The target was the ATP-binding cassette domain-containing protein of Acidianus infernus.

Target sequence: MLYYVPQKVSELTAYEFVLTARRPYVDFDYSKEDRKIALDALKEVGMLQFKDRLLTELSGGQLQKIYIARALASGANVLLFDEPTSNLDPKASSEVMRLLKRIGLYTNKAIIISIHGLTLAYRYSDIRTKNYGNRQD

Starting binder sequence: DLDFELEREGNKIRIISKNENLEVEADELIIIKQFDNGGFIIIELDFKTKEVEVIASDKVSEKEREEILEELKKVLQ

The predicted pose of the binder on its target:
Amino acid sequence: MLYYVPQKVSELTAYEFVLTARRPYVDFDYSKEDRKIALDALKEVGMLQFKDRLLTELSGGQLQKIYIARALASGANVLLFDEPTSNLDPKASSEVMRLLKRIGLYTNKAIIISIHGLTLAYRYSDIRTKNYGNRQD
Amino acid sequence: DLDFELEREGNKIRIISKNENLEVEADELIIIKQFDNGGFIIIELDFKTKEVEVIASDKVSEKEREEILEELKKVLQ
């Protein structure tokens, strides 16, 4: 299954928004497993403590991590992130890119990141080191 | 092997997985994939320069790396 991650803001809490990734699997209501998957996804991106925060109250970098968590909760094996750092300052962009790298290296998911512009190409140079295979991050 | 295929027309890239596809416009793609044996690849595609780089862990053979590299070069053409 292929999952597209858009840039979008909603009036949900972080947990509610991540949980919506389980909707395609739901007949009547979210299961205990669906709720656990949503919470585990929040934990994976380091945002569990913000589960009850409204999306409108999060920083851009925090919001982007919530979008990543939602993609993880979707159950998709191929995740497409369309310009995931385009609206972020350099520090937040670096954090998001490191998170995406970690997910790609430690899950069986394929992570695809689209990039426009020259400045983003420079920020991704850390992904290209040959020594990553010899380190268990 | 990547669980998806890429098709390109200019800077429009179609990502195809089973019966699903998505289309994106991009100057570059970065692809990160871990395999069941714990090996991984990191791919950088630059559609403006038509360059591809494949970084593979020790658990991915050079033959496998070269096969992926050659397939991706076709997408860039």

All structures and effects on binding described here came from computational prediction, not from measurement.

Round 1 tested Ile55Glu on the binder's fifth strand, where the isoleucine only grazed the target's Arg128. The substitution was predicted to be beneficial and became part of the baseline, the best design so far. The glutamate formed a hydrogen bond to target Tyr132. That bond may have helped, although simply removing a branched, hydrophobic side chain from beside a charged residue could also explain the gain.

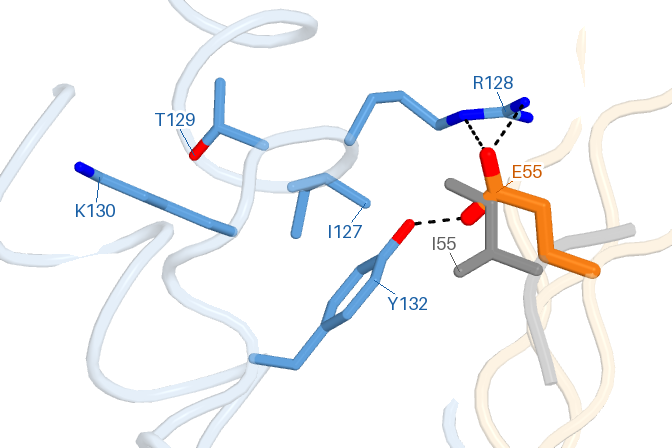
Ile55Glu near target Arg128 and Tyr132, with the old side chain gray, the new one orange and the target's residues blue. Dashes in these pictures mark polar contacts in a single prediction; the discussion ignores those that don't recur across predictions.

Round 2 made Gln34Val on the binder's third strand. The glutamine shared a backbone hydrogen bond with target Gly104, lay against Leu105 and bonded to the backbone of Asn108. This change was predicted to weaken binding sharply and was discarded. Valine kept only the Leu105 contact. Because a backbone bond needs no particular side chain, its loss suggested that the branched valine kept the strand from settling close to Gly104.

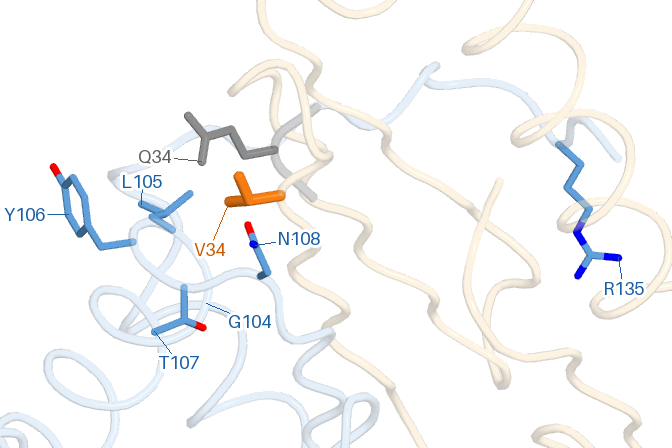
Gln34Val with target Gly104, Leu105 and Asn108.

Round 3 combined Glu25Lys/Glu55Met. Binder Glu25, on the third strand, used its backbone to hydrogen-bond to target His116, while Glu55 bonded to Tyr132. The pair was predicted to be strongly deleterious and was dropped. Lys25 preserved the backbone bond, but Met55 had no lasting contact with the target. The charge reversal, the lost bond or both could have been responsible.

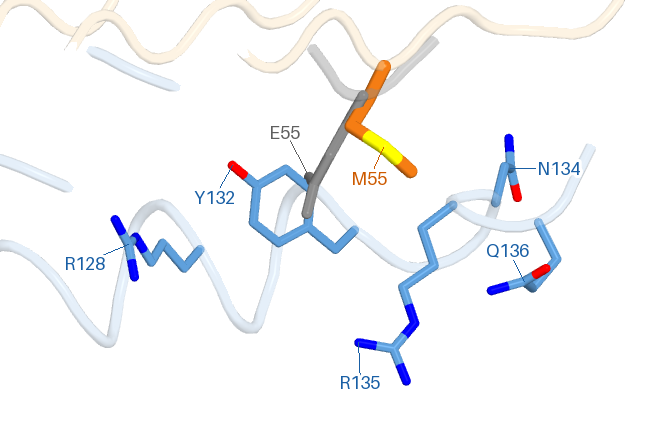
Glu55Met with target Arg128, Tyr132 and Arg135.

In round 4, Val24Asn/Glu44Trp replaced a third-strand valine touching target Leu80 and Asp82, and a fourth-strand glutamate in a salt bridge with target Arg128. Binding was predicted to diminish greatly, so the baseline stood. Asn24 still met Leu80 and bonded to Ser114, while Trp44 rested against Tyr124, Ile127 and Arg128. The new contacts evidently did not compensate, perhaps because a polar amide suited Leu80 poorly or because tryptophan was too bulky.

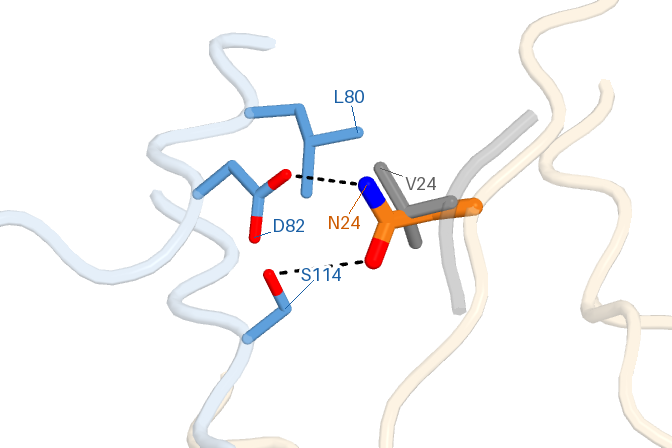
Val24Asn with target Leu80, Asp82 and Ser114.

Round 5 tried Ala26Ser, at a third-strand position that sat against target Ser114. It was predicted to be neutral and was not kept. The serine hydrogen-bonded to Ser114 and to the backbone of Ile115. A hydroxyl must give up water to make such bonds, which may have cancelled their benefit.

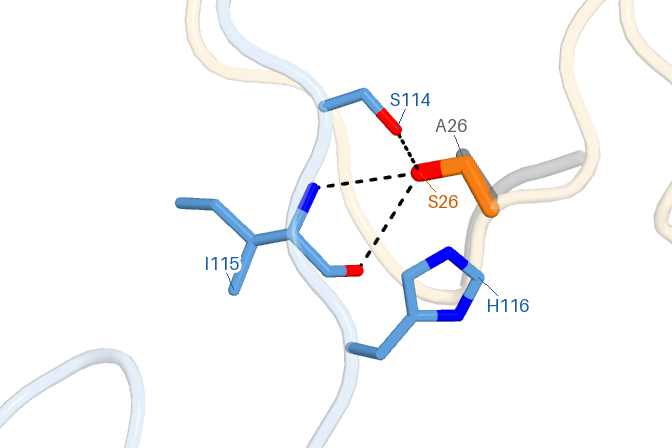
Ala26Ser with target Ser114, Ile115 and His116.

Round 6 introduced Lys33Gln on the third strand, where the lysine lay against target Ala110. Binding was predicted to stay about the same, and the lysine remained. Glutamine made the same contact, suggesting that the hydrocarbon stem of either side chain could serve Ala110.

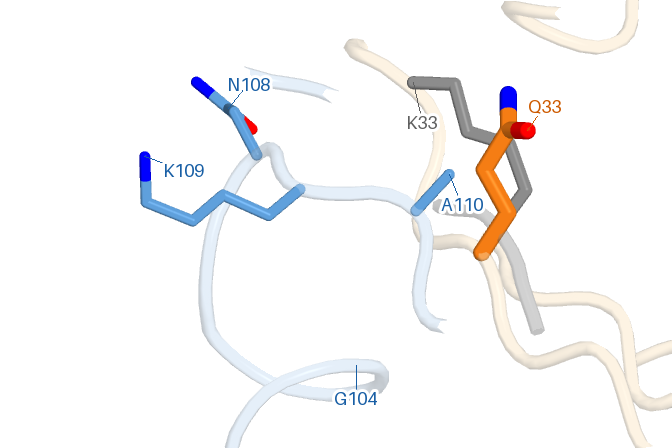
Lys33Gln with target Asn108, Lys109 and Ala110.

Round 7 paired Ile32Phe/Lys33Val. The binder's third-strand Ile32 touched Lys101, Gly104 and Leu105 on a target helix and paired its backbone with Ile111, while Lys33 contacted Ala110. Together they were predicted to weaken binding, and the pair was set aside. Phe32 additionally reached Leu100, Ile111, Ile113 and Tyr124, and Val33 retained Ala110. However, the binder shifted on the target, and its Asp27 lost a bond to the backbone of target Gly117. The displacement may have outweighed the extra packing, but it could not be assigned to either substitution.

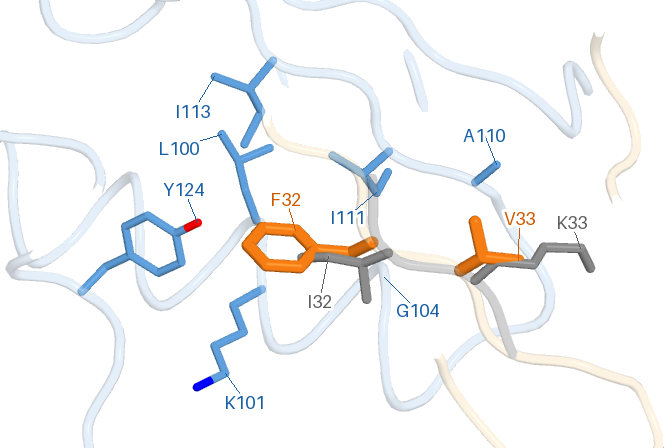
Ile32Phe/Lys33Val with target Leu100, Lys101, Gly104, Ala110 and Ile113.

Round 8 brought Gln34Gly/Phe40Trp. Both binder residues touched target Leu105, Phe40 from the fourth strand, and Gln34 also bonded to the backbones of Gly104 and Asn108. This combination was predicted to boost binding and was adopted into the baseline. Unlike the earlier valine, Gly34 preserved the backbone bond to Gly104. Trp40 stayed against Leu105, and binder Lys33 now contacted target Lys109 and bonded to the Asn108 backbone. Glycine may have let the strand nestle closer while the larger ring covered Leu105, though neither was tested alone.

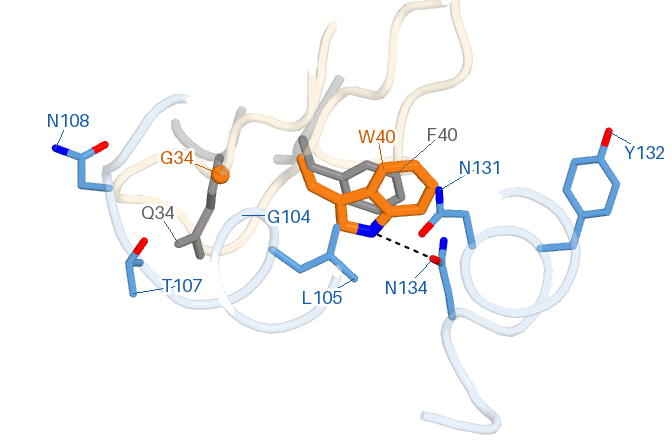
Gln34Gly/Phe40Trp with target Gly104, Leu105, Asn108 and Tyr132.

Round 9 shortened a fourth-strand side chain with Ile42Val, where the isoleucine contacted target Leu105 and Asn131. The effect was predicted to be neutral, leaving the baseline unchanged. Valine merely brushed Leu105, so the original contacts probably contributed little.

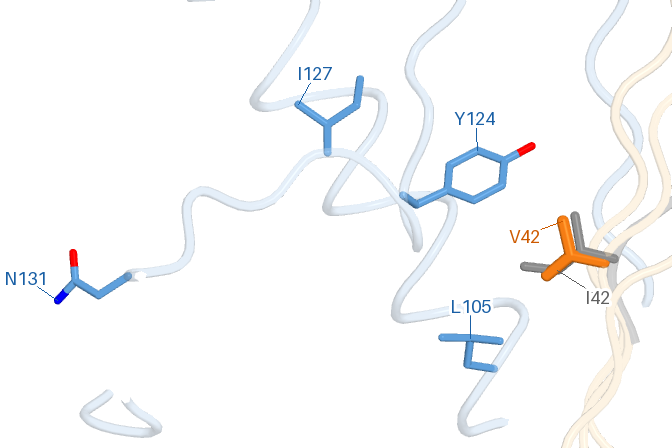
Ile42Val with target Leu105, Ile127 and Asn131.

Round 10 tested Glu55Met by itself. In this baseline, the glutamate lay against target Tyr132 without the earlier hydrogen bond. The substitution was predicted to be neutral and was not retained. Methionine again found no stable partner, while binder Glu28 gained a contact with target Ile115. This cast suspicion on Glu25Lys for the loss in round 3, although the baseline had changed in between.

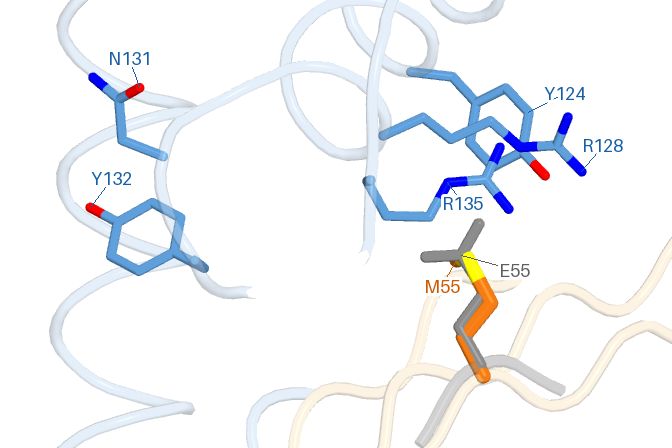
Glu55Met with target Arg128, Asn131 and Tyr132.

Round 11 applied Ala26Tyr to the small binder residue facing target Ser114. It was predicted to diminish binding severely and was rejected. The tyrosine touched Leu80 as well as Ser114, but binder Glu25 lost its backbone bond to His116, and Asp27 lost its backbone pairing with Ile115. The ring probably pried the strand away from the target, in a space that had accommodated serine.

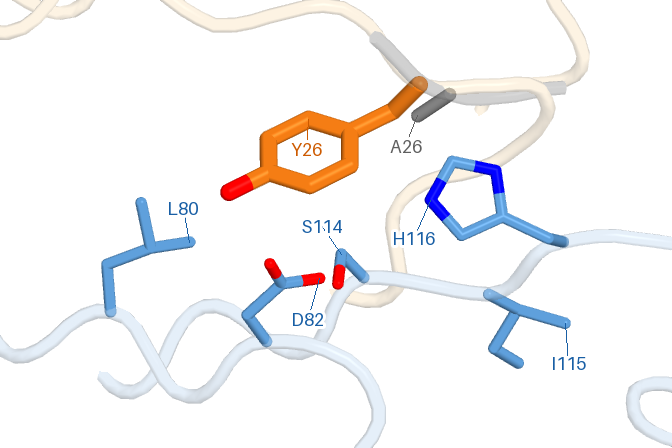
Ala26Tyr with target Leu80, Ser114, Ile115 and His116.

In round 12, Glu55Ser replaced the fifth-strand glutamate resting on target Tyr132. Little change in binding was predicted, and the glutamate stayed. Serine made no persistent contact. Elsewhere, binder Glu53 lost its salt bridge to target Arg128, and Glu28 picked up Ile115. With both methionine and serine tolerated, this baseline appeared not to depend on a charge at position 55.

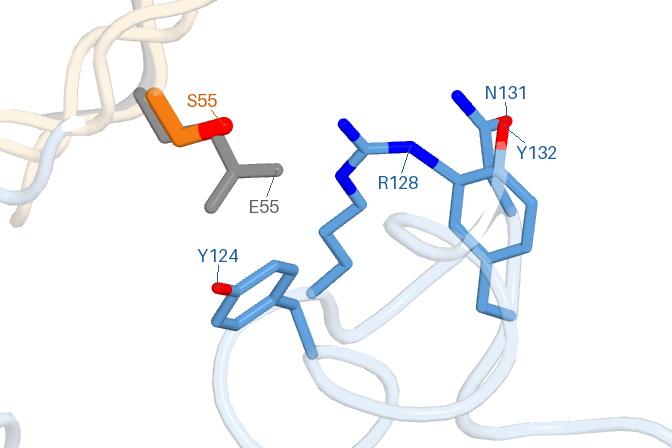
Glu55Ser with target Arg128, Asn131 and Tyr132.

Round 13 examined Ile42Leu, again at the binder residue touching target Leu105 and Asn131. This was predicted to be neutral and was not carried forward. Leucine made only a glancing contact with Lys101. As with valine, giving up the original contacts cost little, which pointed to a peripheral role for this position.

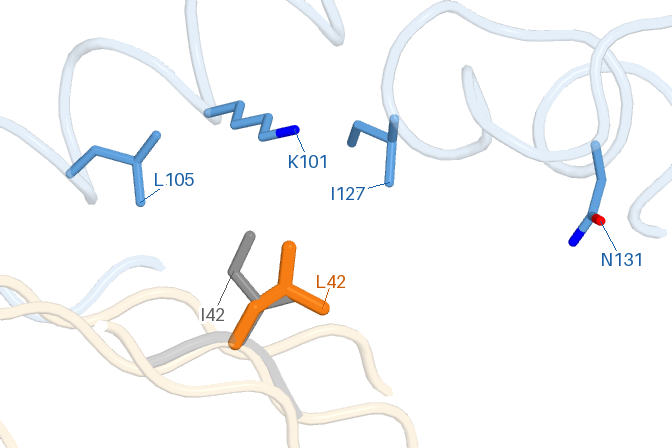
Ile42Leu with target Lys101, Leu105 and Asn131.

Round 14 made Glu44Leu on the fourth strand, where the glutamate now lay against target Tyr124 and had no salt bridge to Arg128. Binding was predicted to be essentially unaffected, so the baseline was kept. Leucine leaned on Arg128, and binder Ile30 gained a contact with target Ile113. An acid was apparently dispensable here, at least when replaced by a medium-sized side chain.

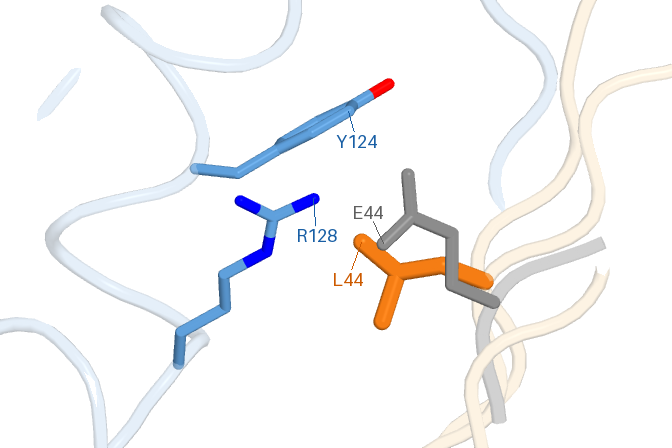
Glu44Leu with target Tyr124 and Arg128.

Round 15 tried Leu29Ile in the middle of the third strand, where leucine contacted target Ile112 and Ser114. The swap was predicted to be neutral and was passed over. Isoleucine made only light contact with Ile112, Ile113 and Ser114. Its similar size and hydrophobicity may have been enough to offset the looser fit.

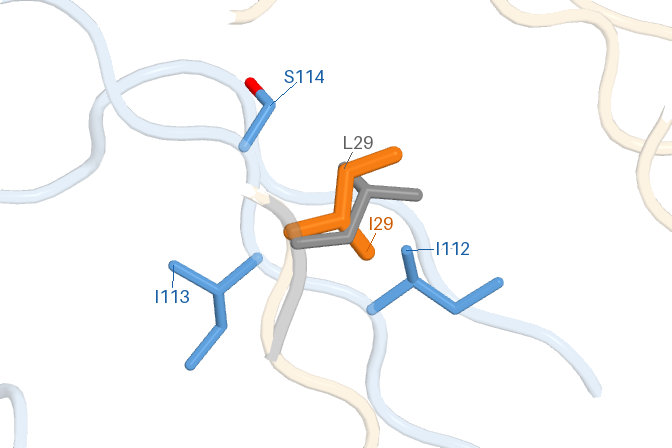
Leu29Ile with target Ile112, Ile113 and Ser114.

Round 16 tested Ile32Phe alone, replacing the isoleucine that touched target Lys101, Gly104 and Leu105 and paired with the Ile111 backbone. It was predicted to strengthen binding and joined the baseline. Phenylalanine kept those interactions and extended to Leu100, Ile111, Ile113 and Ile127, while binder Val24 gained contacts with target Asp82 and Ser114. The ring probably filled a hydrophobic pocket between helix and strand that isoleucine only partly occupied. The loss in round 7 may therefore have come from Lys33Val, or from a baseline that still had Gln34 and Phe40.

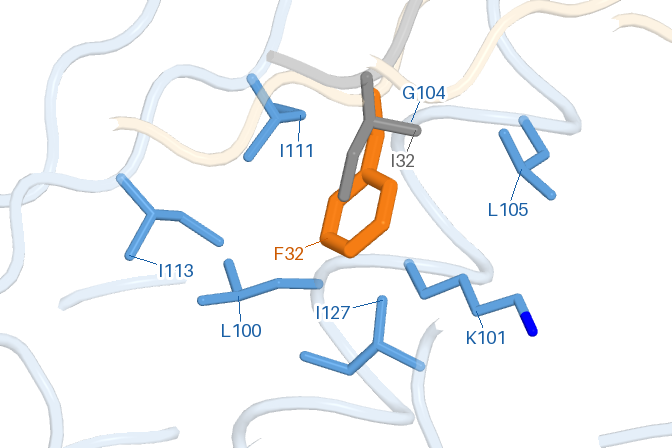
Ile32Phe with target Leu100, Lys101, Leu105, Ile111, Ile113 and Ile127.

Round 17 combined Ala26Gly/Lys33Glu on the third strand. The alanine touched target Ser114, and the lysine bonded to Asn108 while lying along Lys109 and Ala110. The pair was predicted to be deleterious and was discarded. Gly26 only skimmed Ser114, Ile115 and His116, Glu33 retained just Ala110, and binder Val24 lost touch with target Asp82. Weaker packing at position 26, the lost lysine contacts or both could account for the decline.

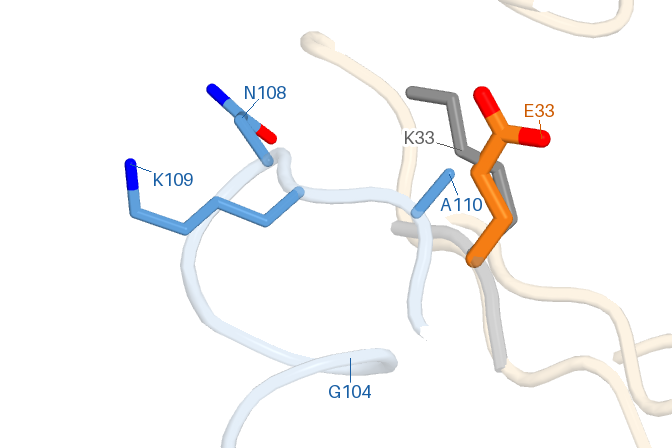
Lys33Glu with target Asn108, Lys109 and Ala110.

Round 18 introduced Asp27Ser. This third-strand aspartate paired its backbone with target Ile115, touched His116 and bonded to the backbone of Gly117. The substitution was predicted to be neutral, and the aspartate was retained. Serine preserved the pairing and traded the other contacts for a side-chain bond to the Ile115 backbone. The strand pairing thus seemed to matter more than which short polar side chain accompanied it.

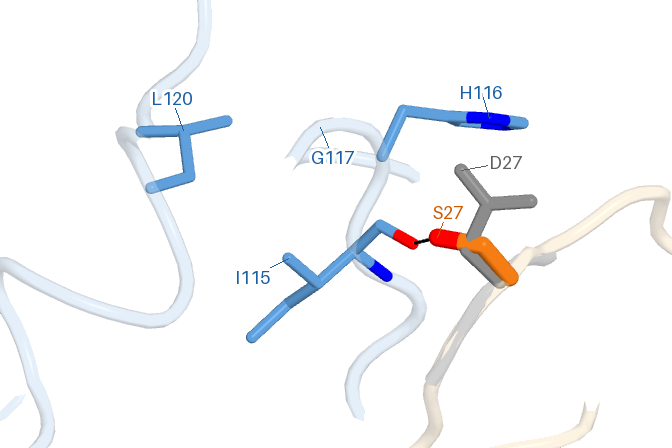
Asp27Ser with target Ile115, His116 and Gly117.

Round 19 tested Ala56His at a fifth-strand position that had no consistent contact with the target. It was predicted to leave binding about the same and was not adopted. Histidine did not engage the target either, which probably explained the lack of effect.

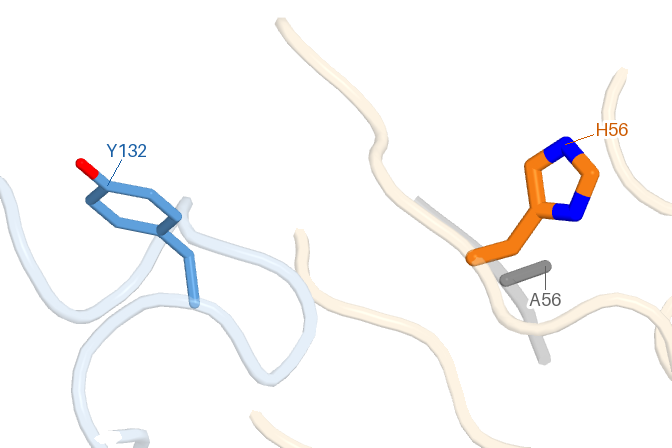
Ala56His with target Tyr132.

The best design overall was the baseline from round 16, carrying Ile32Phe/Gln34Gly/Phe40Trp/Ile55Glu. It was predicted to bind far better than the starting design, and its interface was modelled with confidence.

Final binder sequence: DLDFELEREGNKIRIISKNENLEVEADELIIFKGFDNGGWIIIELDFKTKEVEVEASDKVSEKEREEILEELKKVLQ

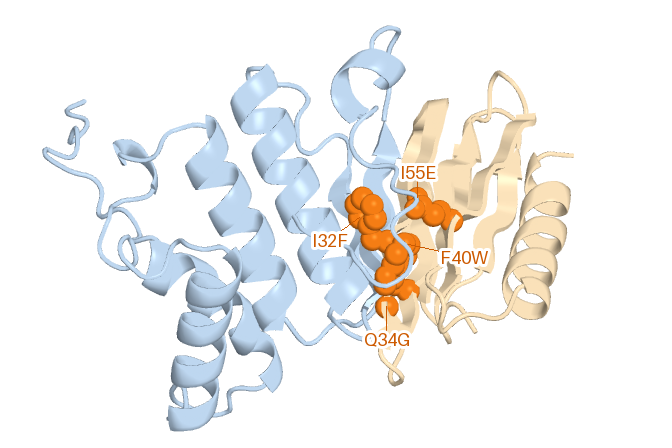
The whole final complex, with the target pale blue, the binder pale orange and the side chains that differ from the start shown as orange spheres.

Above all, the predictions favored a binder whose third strand paired with the target strand running from Ile111 to Ile115. Binder positions 27, 28, 30 and 32 supplied that backbone pairing, and positions 25 and 34 secured its ends at target His116 and Gly104. Alongside it, the binder's hydrophobic Phe4, Ile15, Leu22, Val24, Leu29 and Ile31 covered the target surface formed by Val78, Leu80, Ala110 and Ile112, although most of these were never varied.

The clearest side-chain preference was for phenylalanine at binder position 32, in the pocket lined by target Leu100, Leu105, Ile111, Ile113 and Ile127. It was favored in a design that also had glycine at 34 and tryptophan at 40, against Leu105. Position 26 suited a small residue such as alanine or serine, and position 33 a long polar one such as lysine or glutamine. Near target Arg128 and Tyr132, glutamate was preferred to isoleucine at 55, but later baselines accepted uncharged residues at 44 or 55. Positions 27, 29, 42 and 56 also tolerated the replacements tried.

The predictions argued most clearly against tyrosine at 26 and valine at 34, both of which disrupted backbone hydrogen bonds. Lysine at 25, asparagine at 24, tryptophan at 44, glycine at 26 and valine or glutamate at 33 also called for caution, though each was tested only within an unfavorable pair. Overall, added bulk was favored only where the backbone pairing survived and the binder stayed in place.